Editing a minibinder against ribosomal protein bS6

The binder covers a stretch of β-sheet, an adjoining helix and nearby loops on small ribosomal subunit protein bS6 from the Microgenomates group. This surface mixes hydrophobic side chains with charged and polar ones.

Target sequence: MIILQLQKMSYNLTLVLKSTLNTEDRKKISQKVKSNFDKAKITQSDWGQKALAYPIKREASGVFINMDIETEERLKSDFEKTLNSDSNILRHLLIRTN

Starting binder, 83 residues: QEEEEEPEPPTEEIIKLFEEAAKKAGIDPAKVTLEGFRRNPNEYIIYIYFRLKNGSTLRASSTDPDVSFEDLFEFAFETLKRQ

Predicted structure:
């Protein structure tokens, strides 16, 4: 339990997924990422497929998903390690906005 | 406070790469500050910390073991432009 449970924390998370994933697989990945939060308001925006300035593991494009996350929980210390363990997630950008 | 994150301070070489990446992305280098980076010795992941003019911090990382600082800087700047 976070001792500041009345205080909200805000994050913005951008995921870059493999462009070869179909819509169902993209949804599964986004749901898995969201499952790391129990009490969060998450607003997802799909930014679509975009070219990458540098190929990542021979991927010349990626599918960008953006999430605005408002939560009362402190982000788990292994959250980014969990993202990095999924080979379908090429990169992420995590911003703490408050 | 069980652990303290201690980003490595950037070297002149890394700062030059950071400024070059900002220019290539069309971002004024004065709007962002490179705080440093943290490399996890047990993983092939580079975490790069930026401080925005408003005081917010940003972490960019990649699961690609061949990733360069230039590549991560460009990814971060292009993503920031969409914000």

All structures and binding effects here come from computation, not measurement.

At the start, the binder's third strand pairs with the target's backbone at H92 and L94, while its second helix lies across the sheet. Each mutant is made from the best design so far and compared with it. Edits always refer to binder residues.

1. Would S56Y/R59H/F75D/R82Y make the binder better? Probably not; it looks worse. Binder F75 normally rests on target V16, R91, H92 and L93, and binder R59 forms a salt bridge with target E80. The mutant has no reliable pose. Putting a charge on that largely hydrophobic patch could be costly, as could losing the bridge, but the four edits cannot be separated.

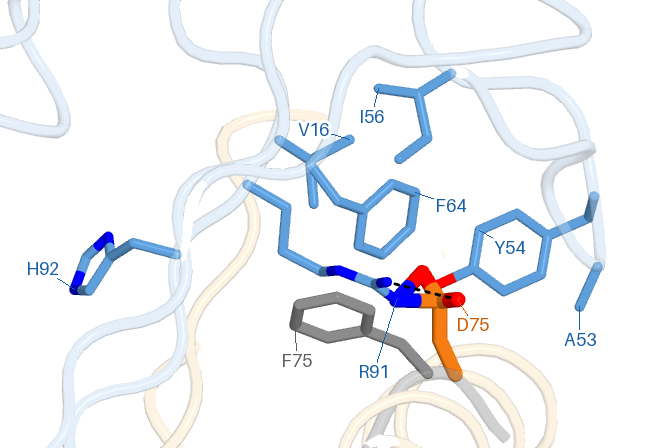
F75D near target V16, F64, R91 and H92, with the old side chain gray, the new one orange and target residues blue. In every panel, a dashed line is a polar contact in that particular model; the text follows the consensus of the predictions, so the two can differ.

2. What happens to binding in the E74L mutant? It likely goes up a great deal. On the binder's second helix, glutamate lay against target A53; leucine lies against target Y54 instead. A hydrophobic side chain plausibly suits that aromatic ring better than a charged one. Binder T63 also gains a hydrogen bond to the backbone of target I89. E74L is carried forward.

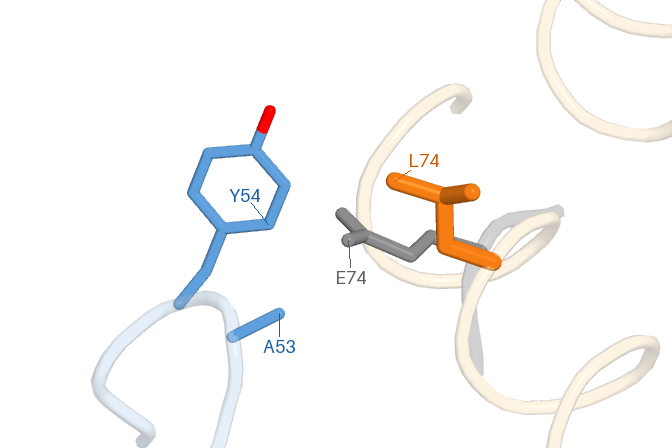
E74L beside target A53 and Y54.

3. Can you tell whether I45V/Y47L/A76E improves affinity? Predicted affinity drops sharply. Binder I45 and Y47 both meet N84 on the target's helix, Y47 through a hydrogen bond that leucine's side chain cannot make. A76E brings a charge near target L93. Either change might hurt, though the mutant's placement is too uncertain to say.

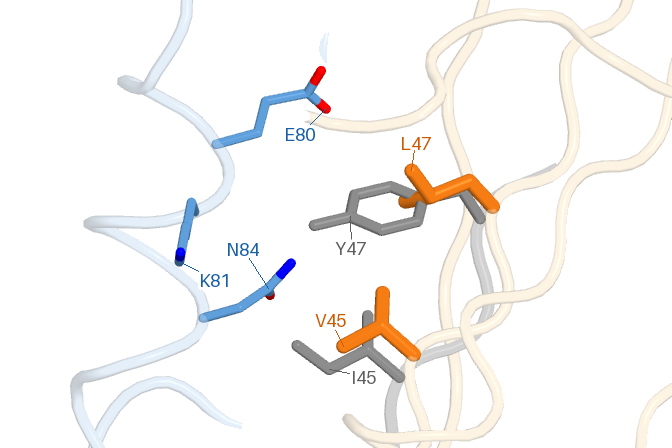
Y47L and I45V laid onto the earlier design's pose, near target E80, K81 and N84.

4. Would Y47Q/S56E/T57D/L58Q be an improvement? Probably not; it looks much worse. Binder Q47 hydrogen-bonds to target E80 and lets go of N84. In the third strand, E56 stays marginal, D57 loses the backbone bond to target R96, and Q58 keeps target I95 but loses L93. Binder F50 and L80 move onto L93, yet T63 loses a hydrogen bond to target L90. Weakened strand pairing may outweigh the new packing.

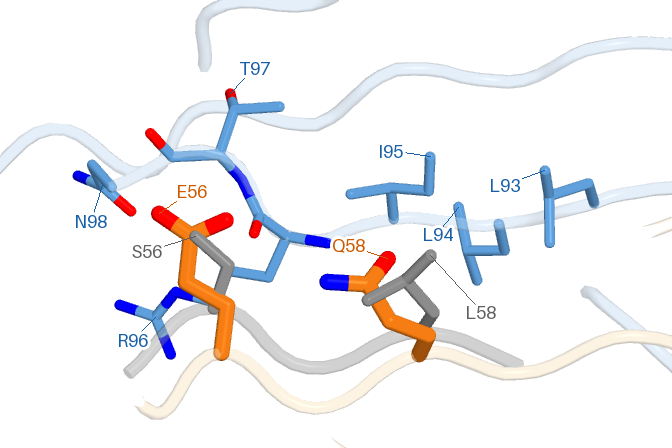
L58Q and S56E along target L93 to N98.

5. What happens to binding with E43Q/R59W/V67R? It likely falls a long way, and no dependable pose emerges. Binder E43 and V67 only graze the target, whereas R59 pairs with target E80. Tryptophan cannot supply that salt bridge, and R67 could put a positive charge near target R91. Both are possible causes.

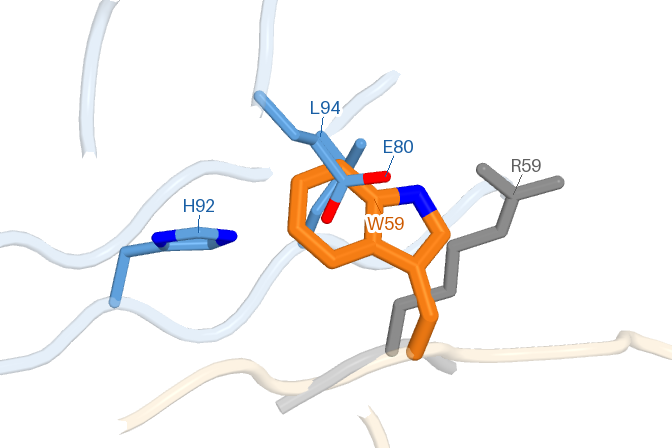
R59W laid onto the earlier design's pose, near target E80, H92 and L94.

6. Could you say whether L58F/L74V/F75Y/Q83E raises affinity? No, computed affinity is far lower. The edits enlarge binder L58 over target L93 and I95, shrink L74 beside target Y54, add a hydroxyl to F75 and put a charge beside target N12. The new contacts are unknown, but the result may mean that these sites tolerate little change in shape or polarity.

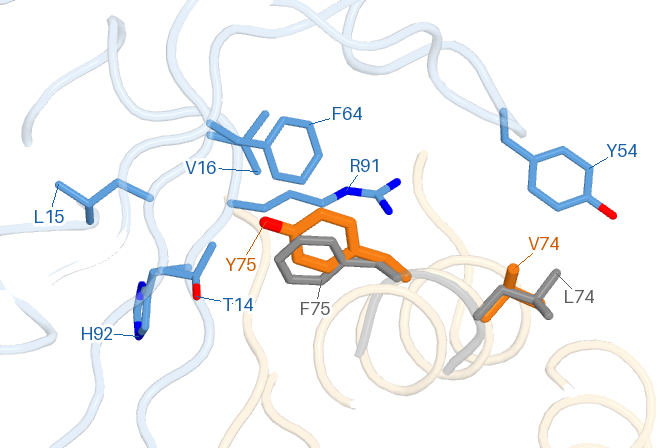
F75Y and L74V laid onto the earlier design's pose, near target V16, Y54, F64 and R91.

7. Would T57V/L80H/R82K make the binder better? Probably not; it looks far worse, with no trustworthy pose. Binder T57 binds target R96 through its backbone, L80 brushes target L93 and I95, and R82 lies on target W47 and K50. Arginine's flat end may suit tryptophan better than lysine does, but the contacts do not settle the cause.

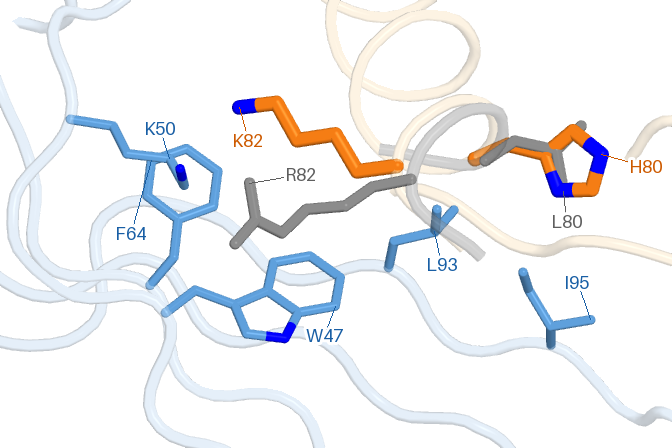
R82K and L80H near target W47, K50, L93 and I95.

8. What happens to binding in the S61A mutant? It likely stays put. In the third strand, alanine gives up serine's hydrogen bond to target N84 but keeps the backbone bond and packing with target H92. The hydroxyl therefore seems dispensable. The best design so far keeps serine.

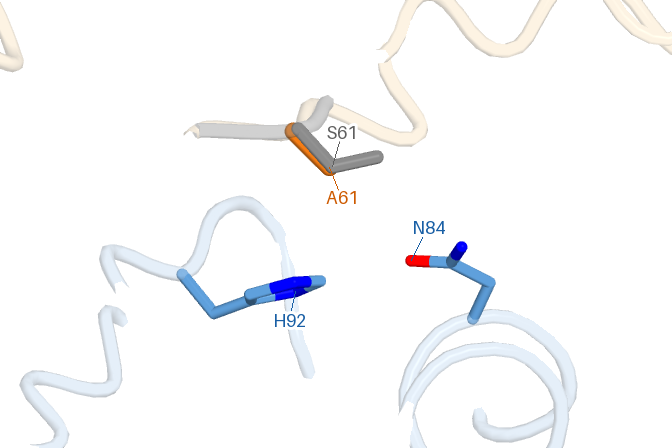
S61A beside target N84 and H92.

9. Can you tell whether D71L improves affinity? Predicted affinity falls steeply, and the binder no longer settles convincingly. Binder D71, on the second helix, touches target Y54, and in the starting design it also formed a salt bridge with target R91. This single edit suggests that the position needs a polar or acidic group, even though leucine suits the same tyrosine from position 74.

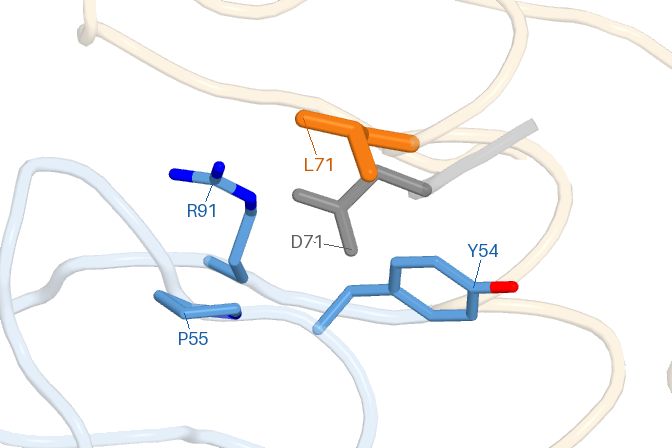
D71L near target Y54, P55 and R91.

10. Would S56D/A60F/D64W/R82M help? Probably not; it looks worse. Binder F60 reaches target L93 and I95, and M82 keeps target W47 and K50, but D56 and W64 make no lasting contact. The binder shifts, gaining hydrogen bonds to target N84 while losing the backbone bond to target R96 and the packing of binder L58 and R59 on target L93 and E80. The bulky phenylalanine may be displacing the strand.

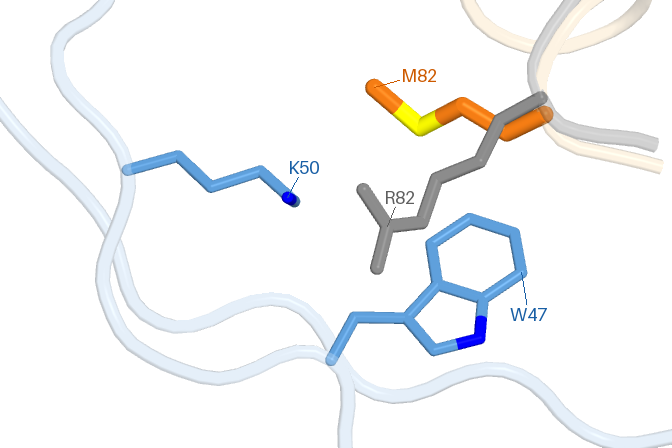
R82M beside target W47 and K50.

11. What happens to binding with L72Q/L74I/R82D/Q83H? It likely goes down greatly. Binder L72 has no regular target contact, so its replacement might disturb the binder's own fold. The other edits alter the helix's contacts with target Y54, W47 and K50, and the hydrogen bond to target N12. Without a credible pose, none can be singled out.

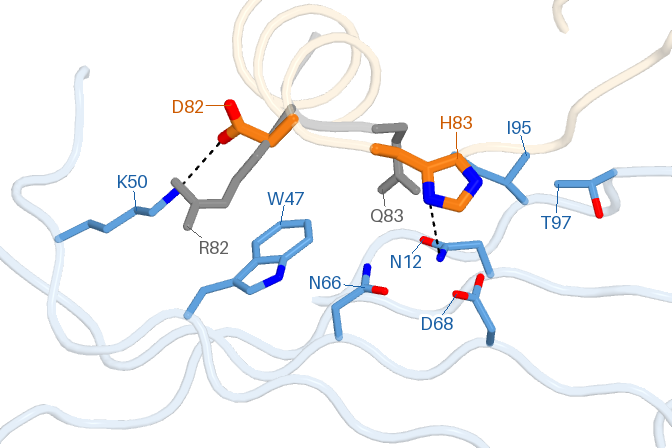
Q83H and R82D near target N12, W47, K50 and N66.

12. Could you say whether L58I/S61D/D64A raises affinity? No, it is expected to drop substantially. Binder L58 covers target L93 and I95, and D64 touches target I56. Since alanine is tolerated at binder position 61, losing the hydroxyl is an unlikely cause. An added charge near target E80 could be one, but the pose is too doubtful to confirm it.

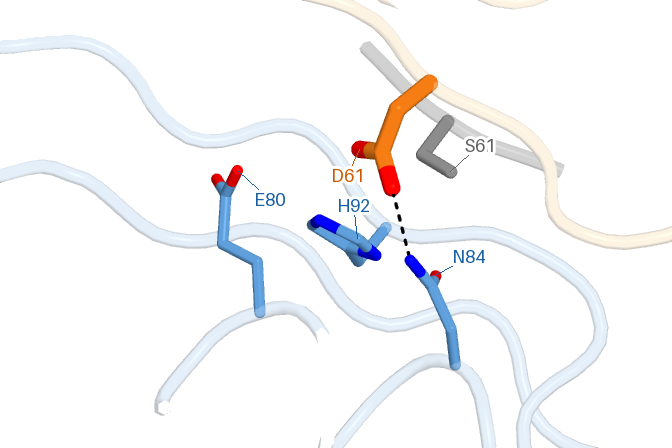
S61D near target E80, N84 and H92.

13. Would S56D/L58Q/D64N/L74I make the binder better? Probably not; it looks much worse and cannot be placed reliably. Binder positions 56 and 64 lie at the margins, while L58 and L74 provide hydrophobic packing on target L93, I95 and Y54. Making one leucine polar and reshaping the other plausibly weakens both patches.

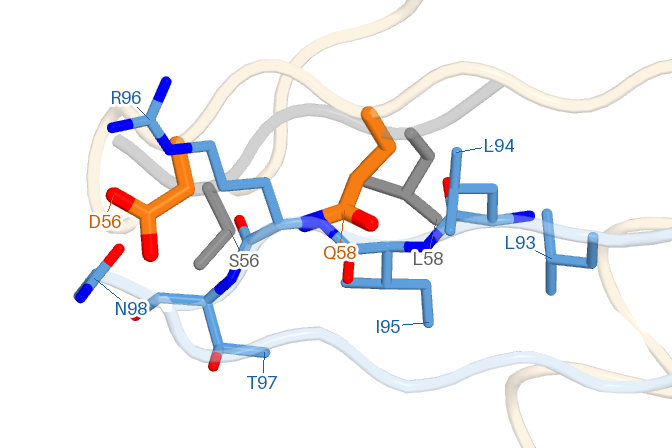
L58Q and S56D laid onto the earlier design's pose, along target L93 to N98.

14. What happens to binding with L58F/D64S/F75R? It likely plunges, again without a clear pose. Besides changing the binder's contacts with target L93, I95 and I56, the mutant puts arginine where phenylalanine covered target V16, F64 and R91. Burying a positive charge beside another is a plausible, though unisolated, penalty.

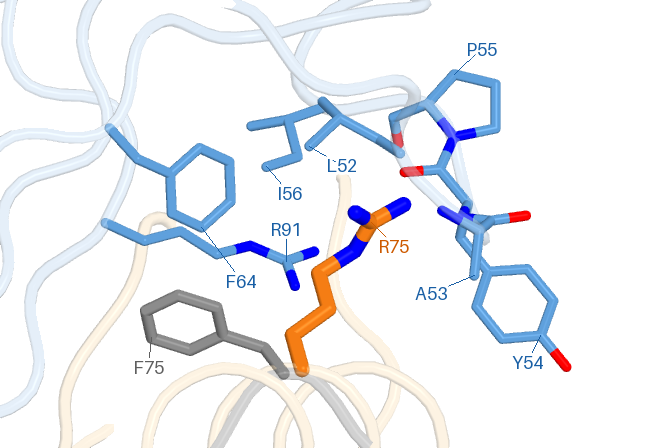
F75R laid onto the earlier design's pose, near target Y54, F64 and R91.

15. Can you tell whether T57V/S61A/T63K/L80Y improves affinity? Yes, predicted affinity improves. Binder V57 and A61 keep their backbone bonds, and Y80 settles on target I95, which leucine only brushed. Like threonine, the loop residue K63 bonds to the backbone of target I89 and L90, but it also reaches that of L83, N84 and D86. Lysine's positive tip suits the carbonyls exposed at a helix end. Binder S62 and Q83 gain hydrogen bonds to target R91 and N66, respectively. Credit cannot go to one edit, and all four are carried forward.

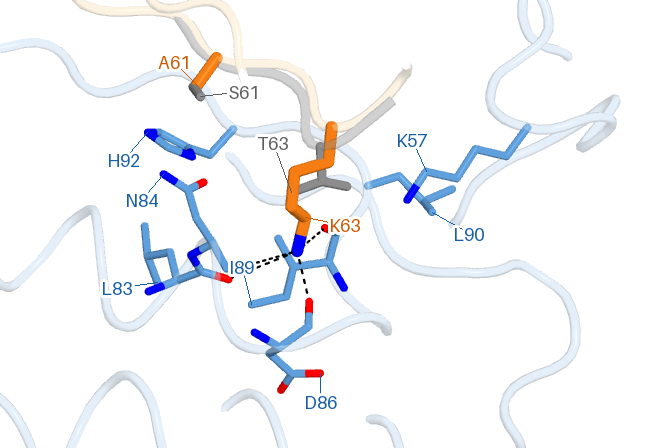
T63K and S61A near target L83, N84, D86, I89, L90 and H92.

16. Would D64Y make the binder better? Probably not; it looks unchanged. In the binder's loop, aspartate now only skims target P55, I56 and K57. Tyrosine lies against K57 and hydrogen-bonds to it, but these added contacts bring no evident benefit, and the edit is dropped.

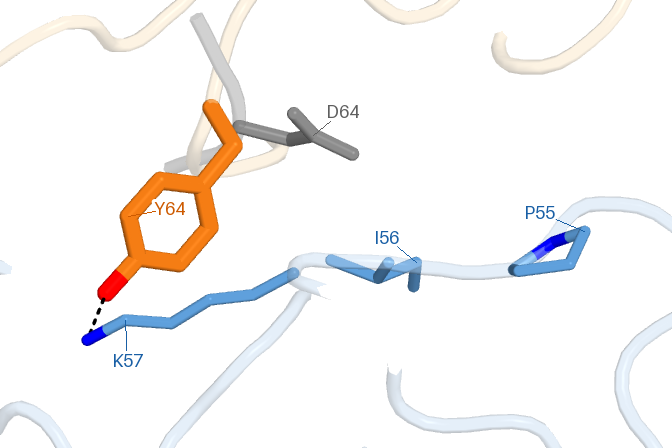
D64Y beside target P55, I56 and K57.

17. What happens to binding with D64I/V67T/D71E? It likely goes up. Binder I64 nestles against target L90 and R91, while T67 remains peripheral. E71 keeps its acidic group and touches target P55 as well as Y54. Although binder Y47 loses its packing on target E80, the new contacts may more than compensate. All three edits are kept, their individual shares unknown.

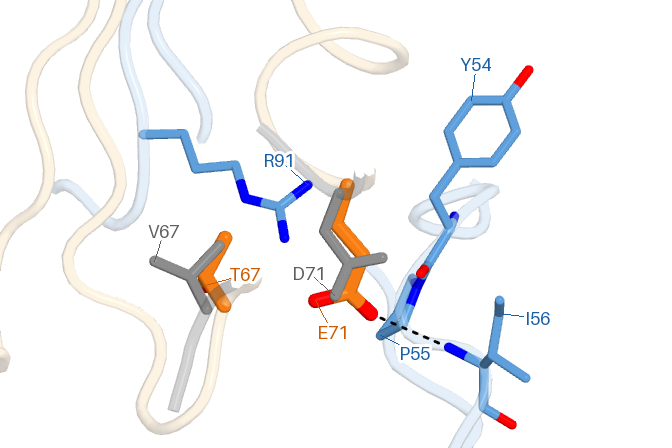
D71E and V67T near target Y54, P55, I56 and R91.

The best design overall is mutant 17, carrying T57V/S61A/T63K/D64I/V67T/D71E/L74 with L80Y, where L74 comes from E74L. It is predicted to bind far better than the start, with a confidently modelled interface.

Final sequence: QEEEEEPEPPTEEIIKLFEEAAKKAGIDPAKVTLEGFRRNPNEYIIYIYFRLKNGSVLRAASKIPDTSFEELFLFAFETYKRQ

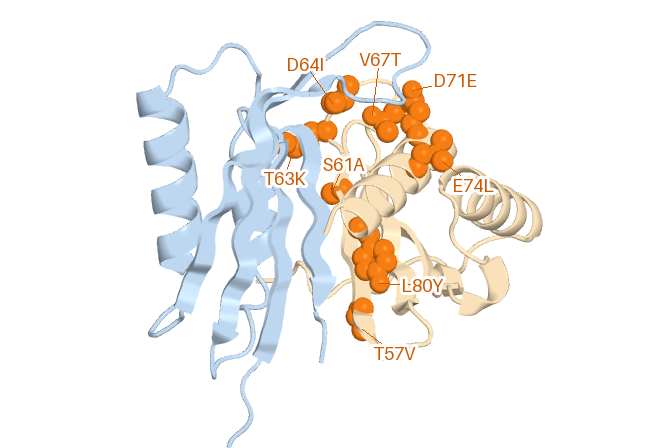
The final complex, with the target pale blue, the binder pale orange and side chains that differ from the start as orange spheres.

What does this target want? The predictions favor a binder strand paired with target H92, L94 and R96, with L58 covering target L93 and I95 and R59 meeting target E80. On the binder's helix, they favor F75 over target V16 and F64, leucine at 74 against target Y54, and an acidic residue at 71. Binder R82 lies on target W47, and Q83 offers hydrogen bonds to target N12 and N66.

Around target N84, the favored design keeps binder Y47, a small residue at 61 and a lysine at 63 that reaches the backbone, followed by isoleucine against target L90. The predictions discourage leucine at binder position 71. They also argue against charge at 61 or 75, bulk at 60 and replacing L58 or R59, although those warnings rest on mutants with several edits.